The target is a clostridial protein, or possibly one domain of it, containing three ankyrin repeats. The site considered here is formed by helices and loops in its C-terminal half, and includes both nonpolar and charged side chains.

Target sequence: MNIFKSKDIISATKNNDIELVKSLIKSSNIDYKDKNHKSAIFYAVDNCNIDILDLLIENGADVFIKDDRGLTIFHYGMLSENSTLIDYLFYRKKFNVDIKKINKEVKDINLKDDRVFLNIIKKIF

Starting minibinder, 63 residues: MNYTKEDYRQAILNALAALKSGEGKNPEKFSFAIAVLRAYVERTDNITPEERDRVIAELEKLQ

This is the structural model for those sequences.
């Protein structure tokens, strides 16, 4: 057993390892926030991994956590432009979220934080 | 380390060039990259208005 990986549901999520996520989920603080104030659900959204995202949410993950920039998974989901992920977050699961507000905030992202732009672009390319 | 205006300007130009070449061919990443670059370019002061208009015109050709 790799004890470095078995202690961290965030690492399992980053690696798209759904079986490891399943094995950790009952023994983990599912809403544990890393140094960027992000829980595992942020990384599932980042990877567009709906299976892991759904697993985390069904096991009680808080979808309204804000990261260190005040952004939620709904912002990153909309930014992803992944139609399946957007449908999941905004239409299928019926979360209590103001879609128009999120859309406006997404369009305004980067205006006051040049580092957000750089980080996103580096990730894409 | 602090990035300069020229660093951000070059990041804009590099991102546009990557989009024009077809890098990031995953459709989700391609559309996402266009949206992010457009939003930043429309509101940043790290490029001139003339550069902004040129970048936006190039992005519209990709859409």
């Amino acid at each position: 057993m790799n004890i470095f990986k078995s202690k961290d549901i965030i690492s399992a999520t980053k690696n798209n390892d759904i079986e490891l996520v399943k094995s950790l989920i009952k023994s983990s603080n599912i809403d544990y926030k890393d140094k960027n104030h992000k829980s595992a659900i942020f990384y599932a959204v980042d990877n567009c991994n709906i299976d892991i995202l759904d697993l985390l949410i069904e096991n009680g993950a808080d979808v309204f956590i804000k990261d260190d920039r005040g952004l939620t998974i709904f912002h990153y989901g909309m930014l992803s432009e992944n139609s399946t992920l957007i449908d999941y977050l905004f239409y299928r699961k019926k979360f209590n979220v103001d879609i128009k507000k999120i859309n406006k905030e997404v369009k305004d992202i980067n205006l006051k934080d040049d580092r957000v732009f750089l980080n996103i672009i580096k990730k894409i390319f | 380390m602090n990035y300069t205006k020229e660093d951000y300007r070059q990041a804009i130009l590099n991102a546009l060039a990557a989009l024009k070449s077809g890098e990031g061919k995953n459709p989700e990443k391609f559309s996402f990259a266009i949206a992010v670059l457009r939003a930043y370019v429309e509101r940043t002061d790290n490029i001139t208005p003339e550069e902004r208009d040129r970048v936006i015109a190039e992005l519209e050709k990709l859409q």

All structures and outcomes below are computed, and however plausible, they remain untested by experiment. Each design is ranked against the reference, the best design so far. Residues belong to the binder unless assigned to the target. The model cannot place the starting binder reliably, so its residues have no assignable contacts.

## Design 1

Leu19Ala + Tyr40Arg + Arg43Pro alters one residue in helix 1 and two in helix 2. The combination is predicted to be deleterious. No reliable pose emerges to explain this, although proline may disrupt helix 2 and the other substitutions remove nonpolar surface.

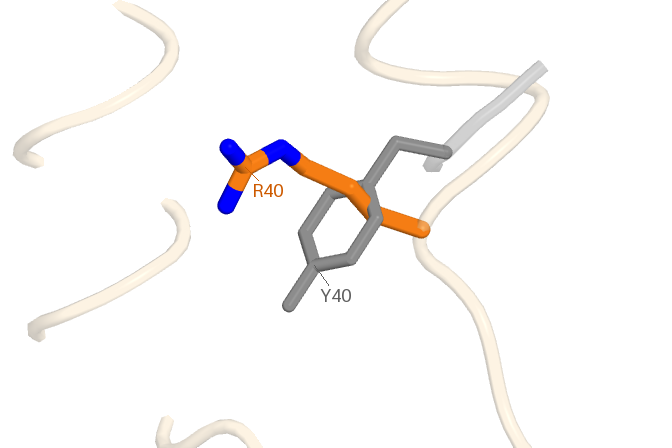
Tyr40Arg is overlaid with the old side chain gray and the new orange; target residues, otherwise blue, are too distant to be drawn. Throughout, dashed lines are the polar contacts of just the one model drawn; some don't hold up in repeat predictions, and the text doesn't count them.

## Design 2

Ile12Trp + Glu23Leu enlarges a helix 1 side chain and removes a loop charge. This design is inferior by the score. Its placement remains uncertain, suggesting that added hydrophobicity is not sufficient in itself.

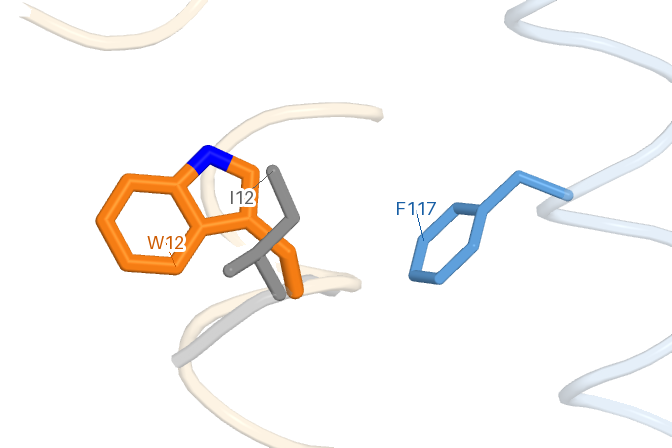
Ile12Trp is overlaid near target Phe117.

## Design 3

Tyr3Ala + Ala18Phe takes an aromatic ring from the N-terminal loop and adds one to helix 1. By the model, the variant is less likely to bind. There are no dependable contacts to show which substitution is responsible.

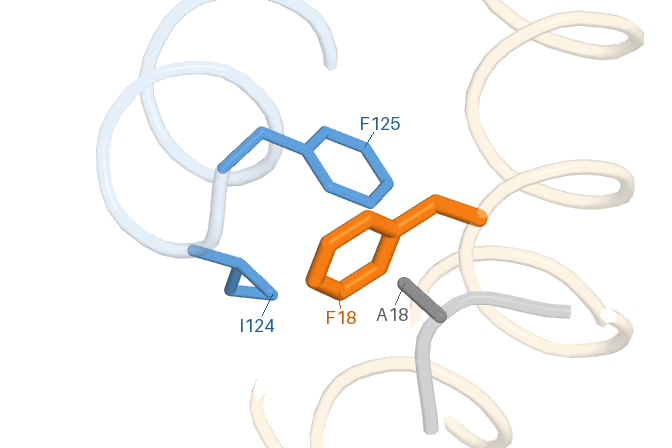
Ala18Phe is shown with target Ile124 and Phe125.

## Design 4

Val36Leu + Ala39Lys + Tyr40Met lengthens two side chains in helix 2 and replaces a ring with a flexible chain. The predicted effect is deleterious. The pose is unresolved, but the loss of Tyr40, shared with design 1, may contribute.

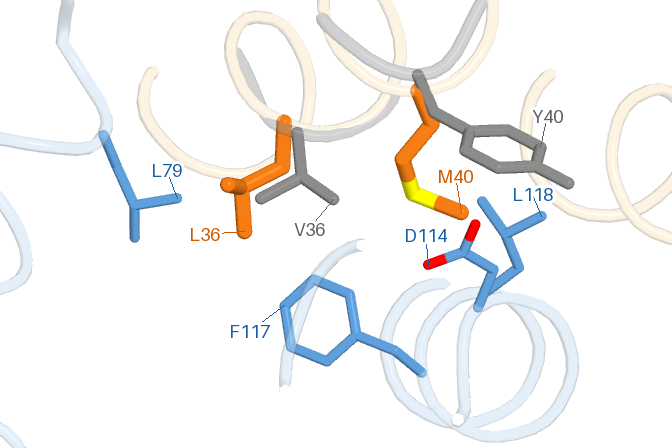
Tyr40Met and Val36Leu are overlaid with target Leu79, Asp114, Phe117 and Leu118.

## Design 5

Phe32Asn + Ala33Tyr + Tyr40Thr exchanges two helix 2 aromatics for small polar residues and places a ring at position 33. The score ranks it inferior to the reference. No interface is defined, and the new ring may simply fail to compensate for those removed.

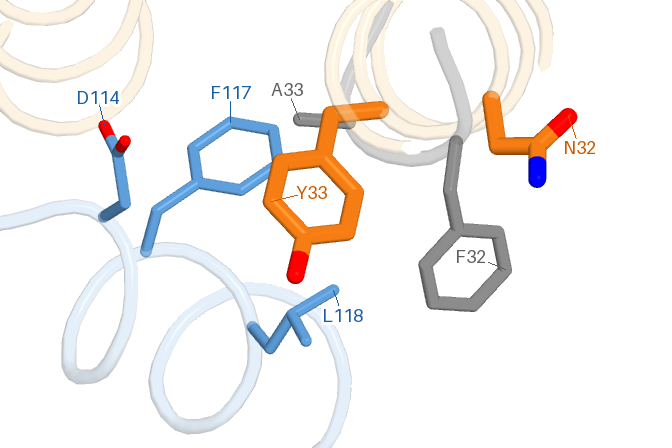
Ala33Tyr and Phe32Asn are overlaid beside target Asp114, Phe117 and Leu118.

## Design 6

Phe32Met + Ala35Tyr moves aromatic bulk about one turn along helix 2. The pair is predicted to be neutral and is not retained. With the binder still unplaced, this says little about what either position prefers.

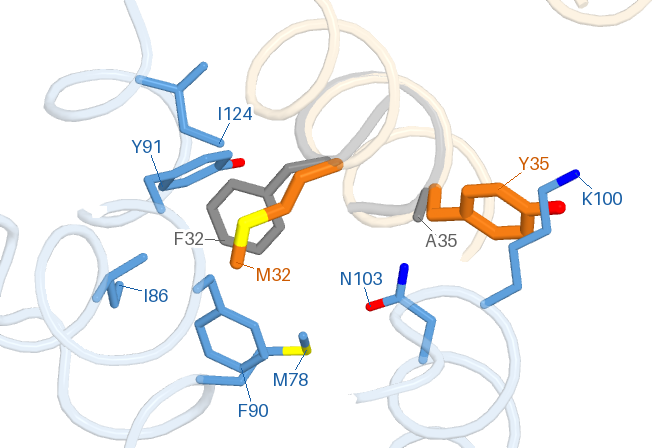
Phe32Met and Ala35Tyr are overlaid among target Met78, Ile86, Phe90, Tyr91, Lys100, Asn103 and Ile124.

## Design 7

Ile12Gly + Glu28Asn + Ser31Asp removes a helix 1 side chain and shifts a negative charge along helix 2. The model finds binding less likely. It offers no trustworthy contacts, though glycine could cost helix 1 both packing and stability.

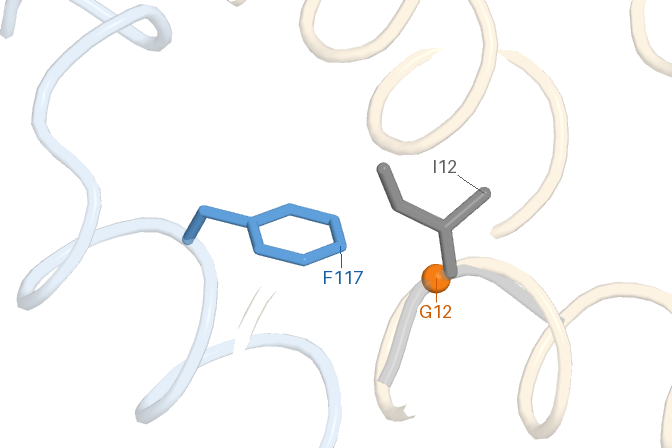
Ile12Gly is overlaid near target Phe117.

## Design 8

Gly24Ala + Leu37Ala adds a methyl group to the loop between the first two helices and shortens a helix 2 side chain. The result is inferior by the score. Lost leucine packing is a possible cause, but no settled pose supports that reading.

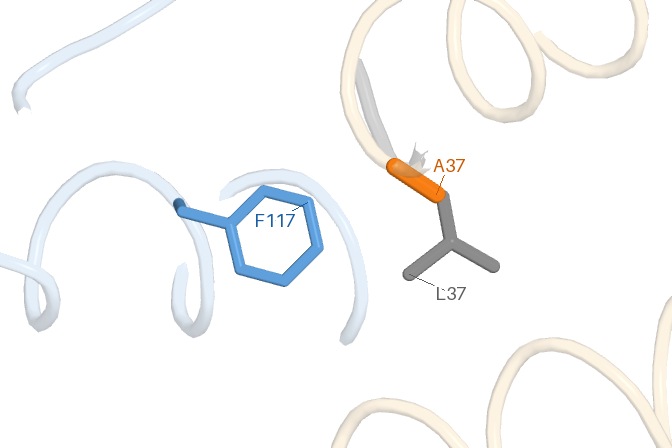
Leu37Ala is overlaid beside target Phe117.

## Design 9

Phe32Gln + Leu37Val makes one helix 2 position polar and another smaller. Together the substitutions are predicted to be neutral, and the reference stands. Docking stays uncertain, so there may be little interface to lose.

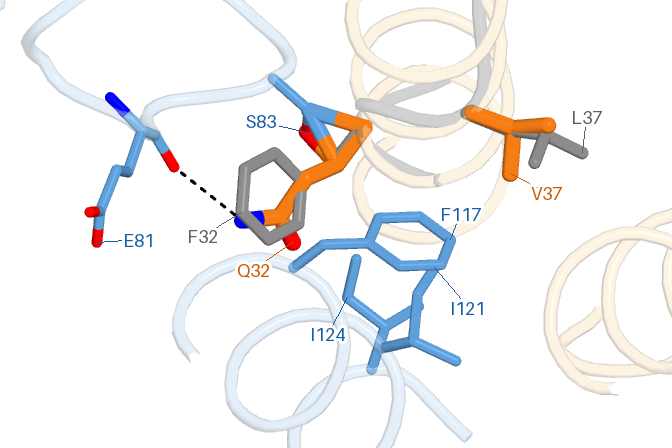
Phe32Gln and Leu37Val are overlaid with target Glu81, Ser83, Phe117, Ile121 and Ile124.

## Design 10

Phe32Glu + Tyr40Met + Thr44Tyr removes two rings from helix 2 and adds one to the following loop. A deleterious effect is predicted, again without a credible pose. Since designs 6 and 9 tolerate replacement of Phe32, suspicion falls on Tyr40Met, though the new charge or loop tyrosine could also matter.

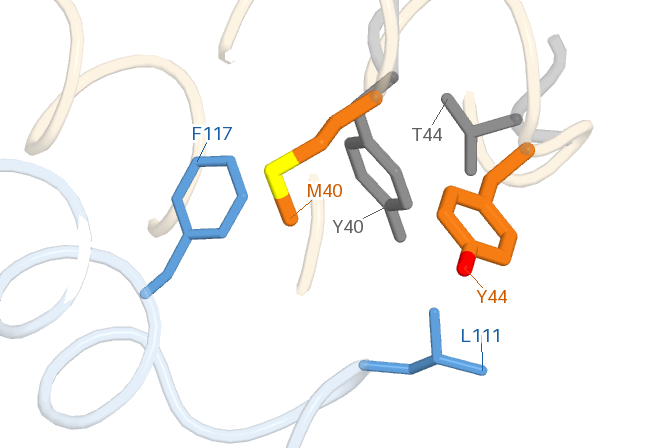
Tyr40Met and Thr44Tyr are overlaid near target Leu111 and Phe117.

## Design 11

Ala15Arg + Ala18Gln + Glu28Met lengthens two helix 1 residues and makes an acidic position early in helix 2 nonpolar. By the model, it is about as likely to bind as the reference, and it is not carried forward.

Contacts can nevertheless be assigned. Arg15 lies against target Ile121 and Phe125, Gln18 against target Phe125, and Met28 against target Met78, Phe90 and Ile99. Methionine suits this hydrophobic patch and may help orient the binder, although the ranking does not reflect it.

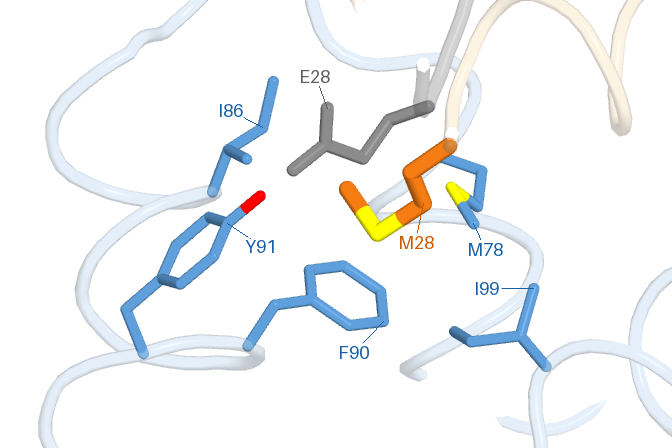
Glu28Met is overlaid among target Met78, Ile86, Phe90, Tyr91 and Ile99.

## Design 12

Tyr3Met + Ile12Phe removes the N-terminal loop's ring and introduces one in helix 1. The score places this design below the reference. Contacts are undefined, but three different replacements of Ile12 now accompany losses, hinting that isoleucine fits there.

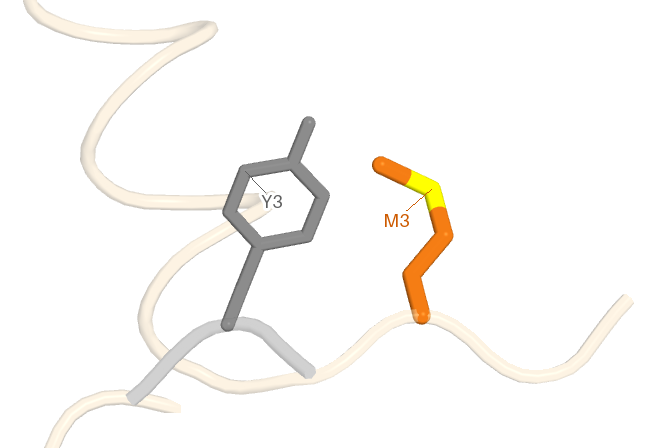
Tyr3Met is overlaid, with no target residue near enough to draw.

## Design 13

Ser31Arg + Tyr40Arg adds two positive charges to helix 2. Binding becomes less likely, according to the model. Without a firm pose, loss of the tyrosine cannot be distinguished from possible repulsion by the site's lysines.

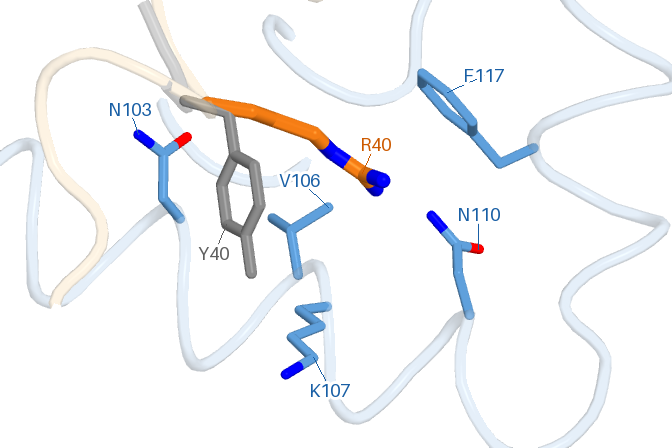
Tyr40Arg is overlaid with target Asn103, Val106, Lys107, Asn110 and Phe117.

## Design 14

Glu28Ser + Ser31Lys + Ala39Glu redistributes charge along helix 2. The prediction is neutral, leaving the reference unchanged. The binder finds no definite position, so removing the Glu28 charge appears insufficient in this combination.

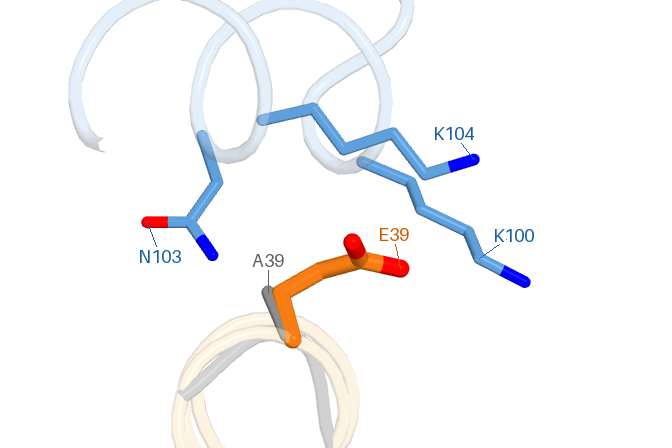
Ala39Glu is overlaid near target Lys100, Asn103 and Lys104.

## Design 15

Ala18Leu + Leu19Val + Asn46Thr shifts bulk between helix 1 neighbours and alters the loop after helix 2. It is inferior by the score. No secure contacts account for this, though valine generally favors helices less than leucine does.

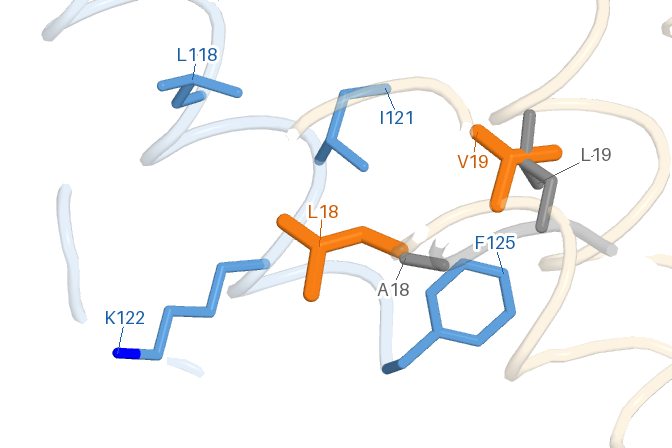
Ala18Leu and Leu19Val are overlaid beside target Leu118, Ile121, Lys122 and Phe125.

## Design 16

Ser21Arg + Glu28Leu + Ser31Gly adds a charge to helix 1 and replaces two polar residues in helix 2, none with a defined partner in the reference. The design is far superior by the score and becomes the reference, with all three substitutions carried forward.

Leu28 nestles against target Met78 and Ile99, and its backbone hydrogen bonds to target Asn103. Gly31 only grazes that asparagine, while Arg21 makes no persistent target contact. Leucine probably suits a patch where burying glutamate would be costly, and glycine may allow the helix to approach closely. Methionine reaches the same patch without benefit in design 11, so side-chain shape or the accompanying substitutions presumably matter too.

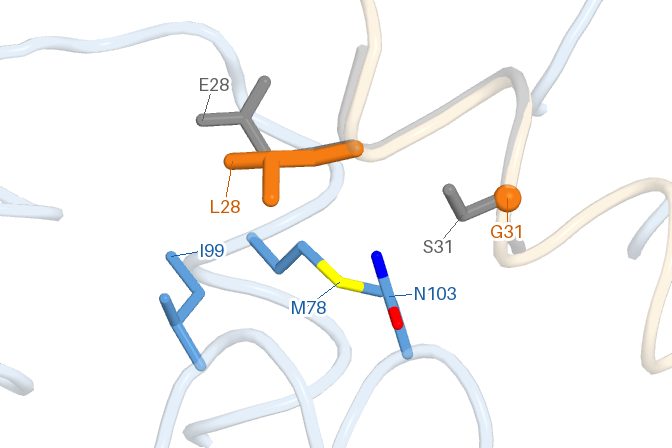
Glu28Leu and Ser31Gly are overlaid with target Met78, Ile99 and Asn103.

## Design 17

Glu23Tyr + Ala39Tyr + Arg43Tyr replaces three lightly engaged residues. In the reference, loop residue Glu23 brushes target Phe125. On helix 2, Ala39 just reaches target Val106 and Leu111, and Arg43 skims target Lys107, Ile109 and Leu111. The combination is predicted to be strongly deleterious and is discarded.

Tyr39 now rests on target Leu111 and Tyr43 on target Lys112, whereas Tyr23 has no lasting partner. Elsewhere, Tyr3 gains a hydrogen bond to target Lys122. These contacts do not explain the loss, though the bulky rings may shift the binder from a better fit.

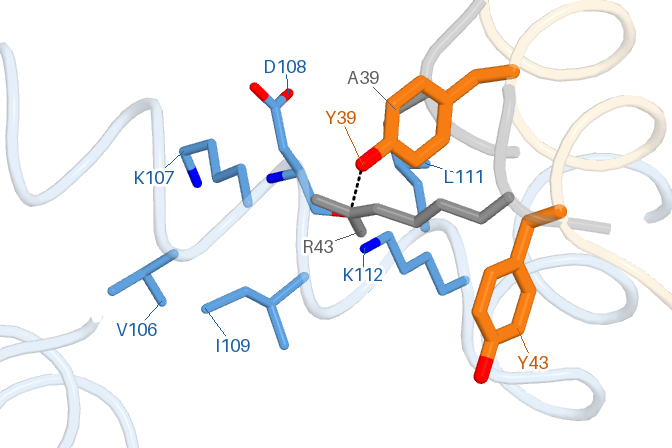
Ala39Tyr and Arg43Tyr are shown with target Val106, Lys107, Asp108, Ile109, Leu111 and Lys112.

## Design 18

Gly24Val + Ala35Ser changes a loop glycine with no consistent target contact and a helix 2 alanine that sits against target Lys104 and Val106. The pair is predicted to be beneficial, and both substitutions enter the reference.

Val24 packs against target Ile124 and Phe125. Ser35 keeps the contact with target Val106 and hydrogen bonds to the backbone of target Asn103. Target Phe125 also gains Ala15 as a partner and loses Ala33. The benefit could come from covering more nonpolar surface, from the added hydrogen bond, or from both.

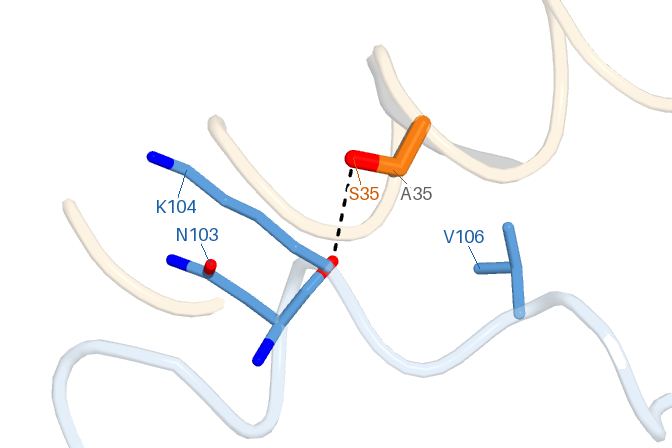
Ala35Ser is shown with target Asn103, Lys104 and Val106.

## What the predictions favor

Design 18 is the best of the series and is far superior to the start by the score. It carries Ser21Arg + Gly24Val + Glu28Leu + Ser31Gly + Ala35Ser, and its interface is modelled with confidence.

Final sequence: MNYTKEDYRQAILNALAALKRGEVKNPLKFGFAISVLRAYVERTDNITPEERDRVIAELEKLQ

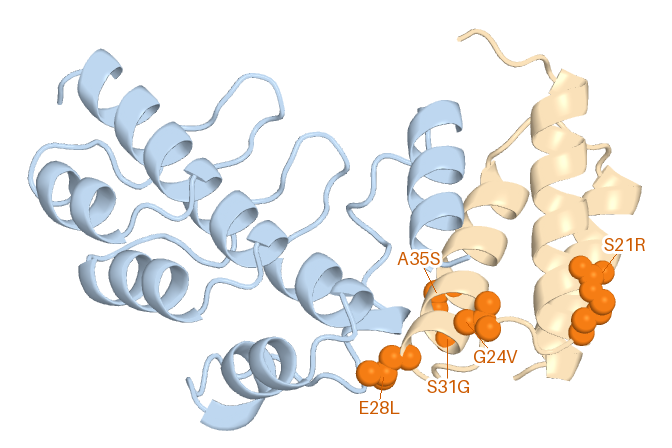
The final complex shows the target in pale blue and the binder in pale orange, with side chains that differ from the start as orange spheres.

The predictions favor a largely hydrophobic face centred on helix 2. Aliphatic Leu28 meets target Met78 and Ile99, while Phe32 lies among target residues including His75, Met78, Leu79, Val106, Ile120 and Ile124. Ile12, Val36, Leu37 and Tyr40 gather around target Phe117. Small or aliphatic side chains at 15, 18, 19 and 24 cover target Phe125, and Tyr3 and Tyr8 meet target Leu118.

Polar contacts complete this face. Asn26 hydrogen bonds to target Glu81, which also forms a salt bridge with Lys29, and Tyr40 and Asn46 hydrogen bond to target Asp114. Near target Asn103, the favored design has small residues, glycine at 31 and serine at 35.

The predictions argue against replacing Tyr3, Ile12, Leu19 or Tyr40, and against placing tyrosines together at 23, 39 and 43. Because every substitution is made alongside others, these preferences remain inferences from combinations.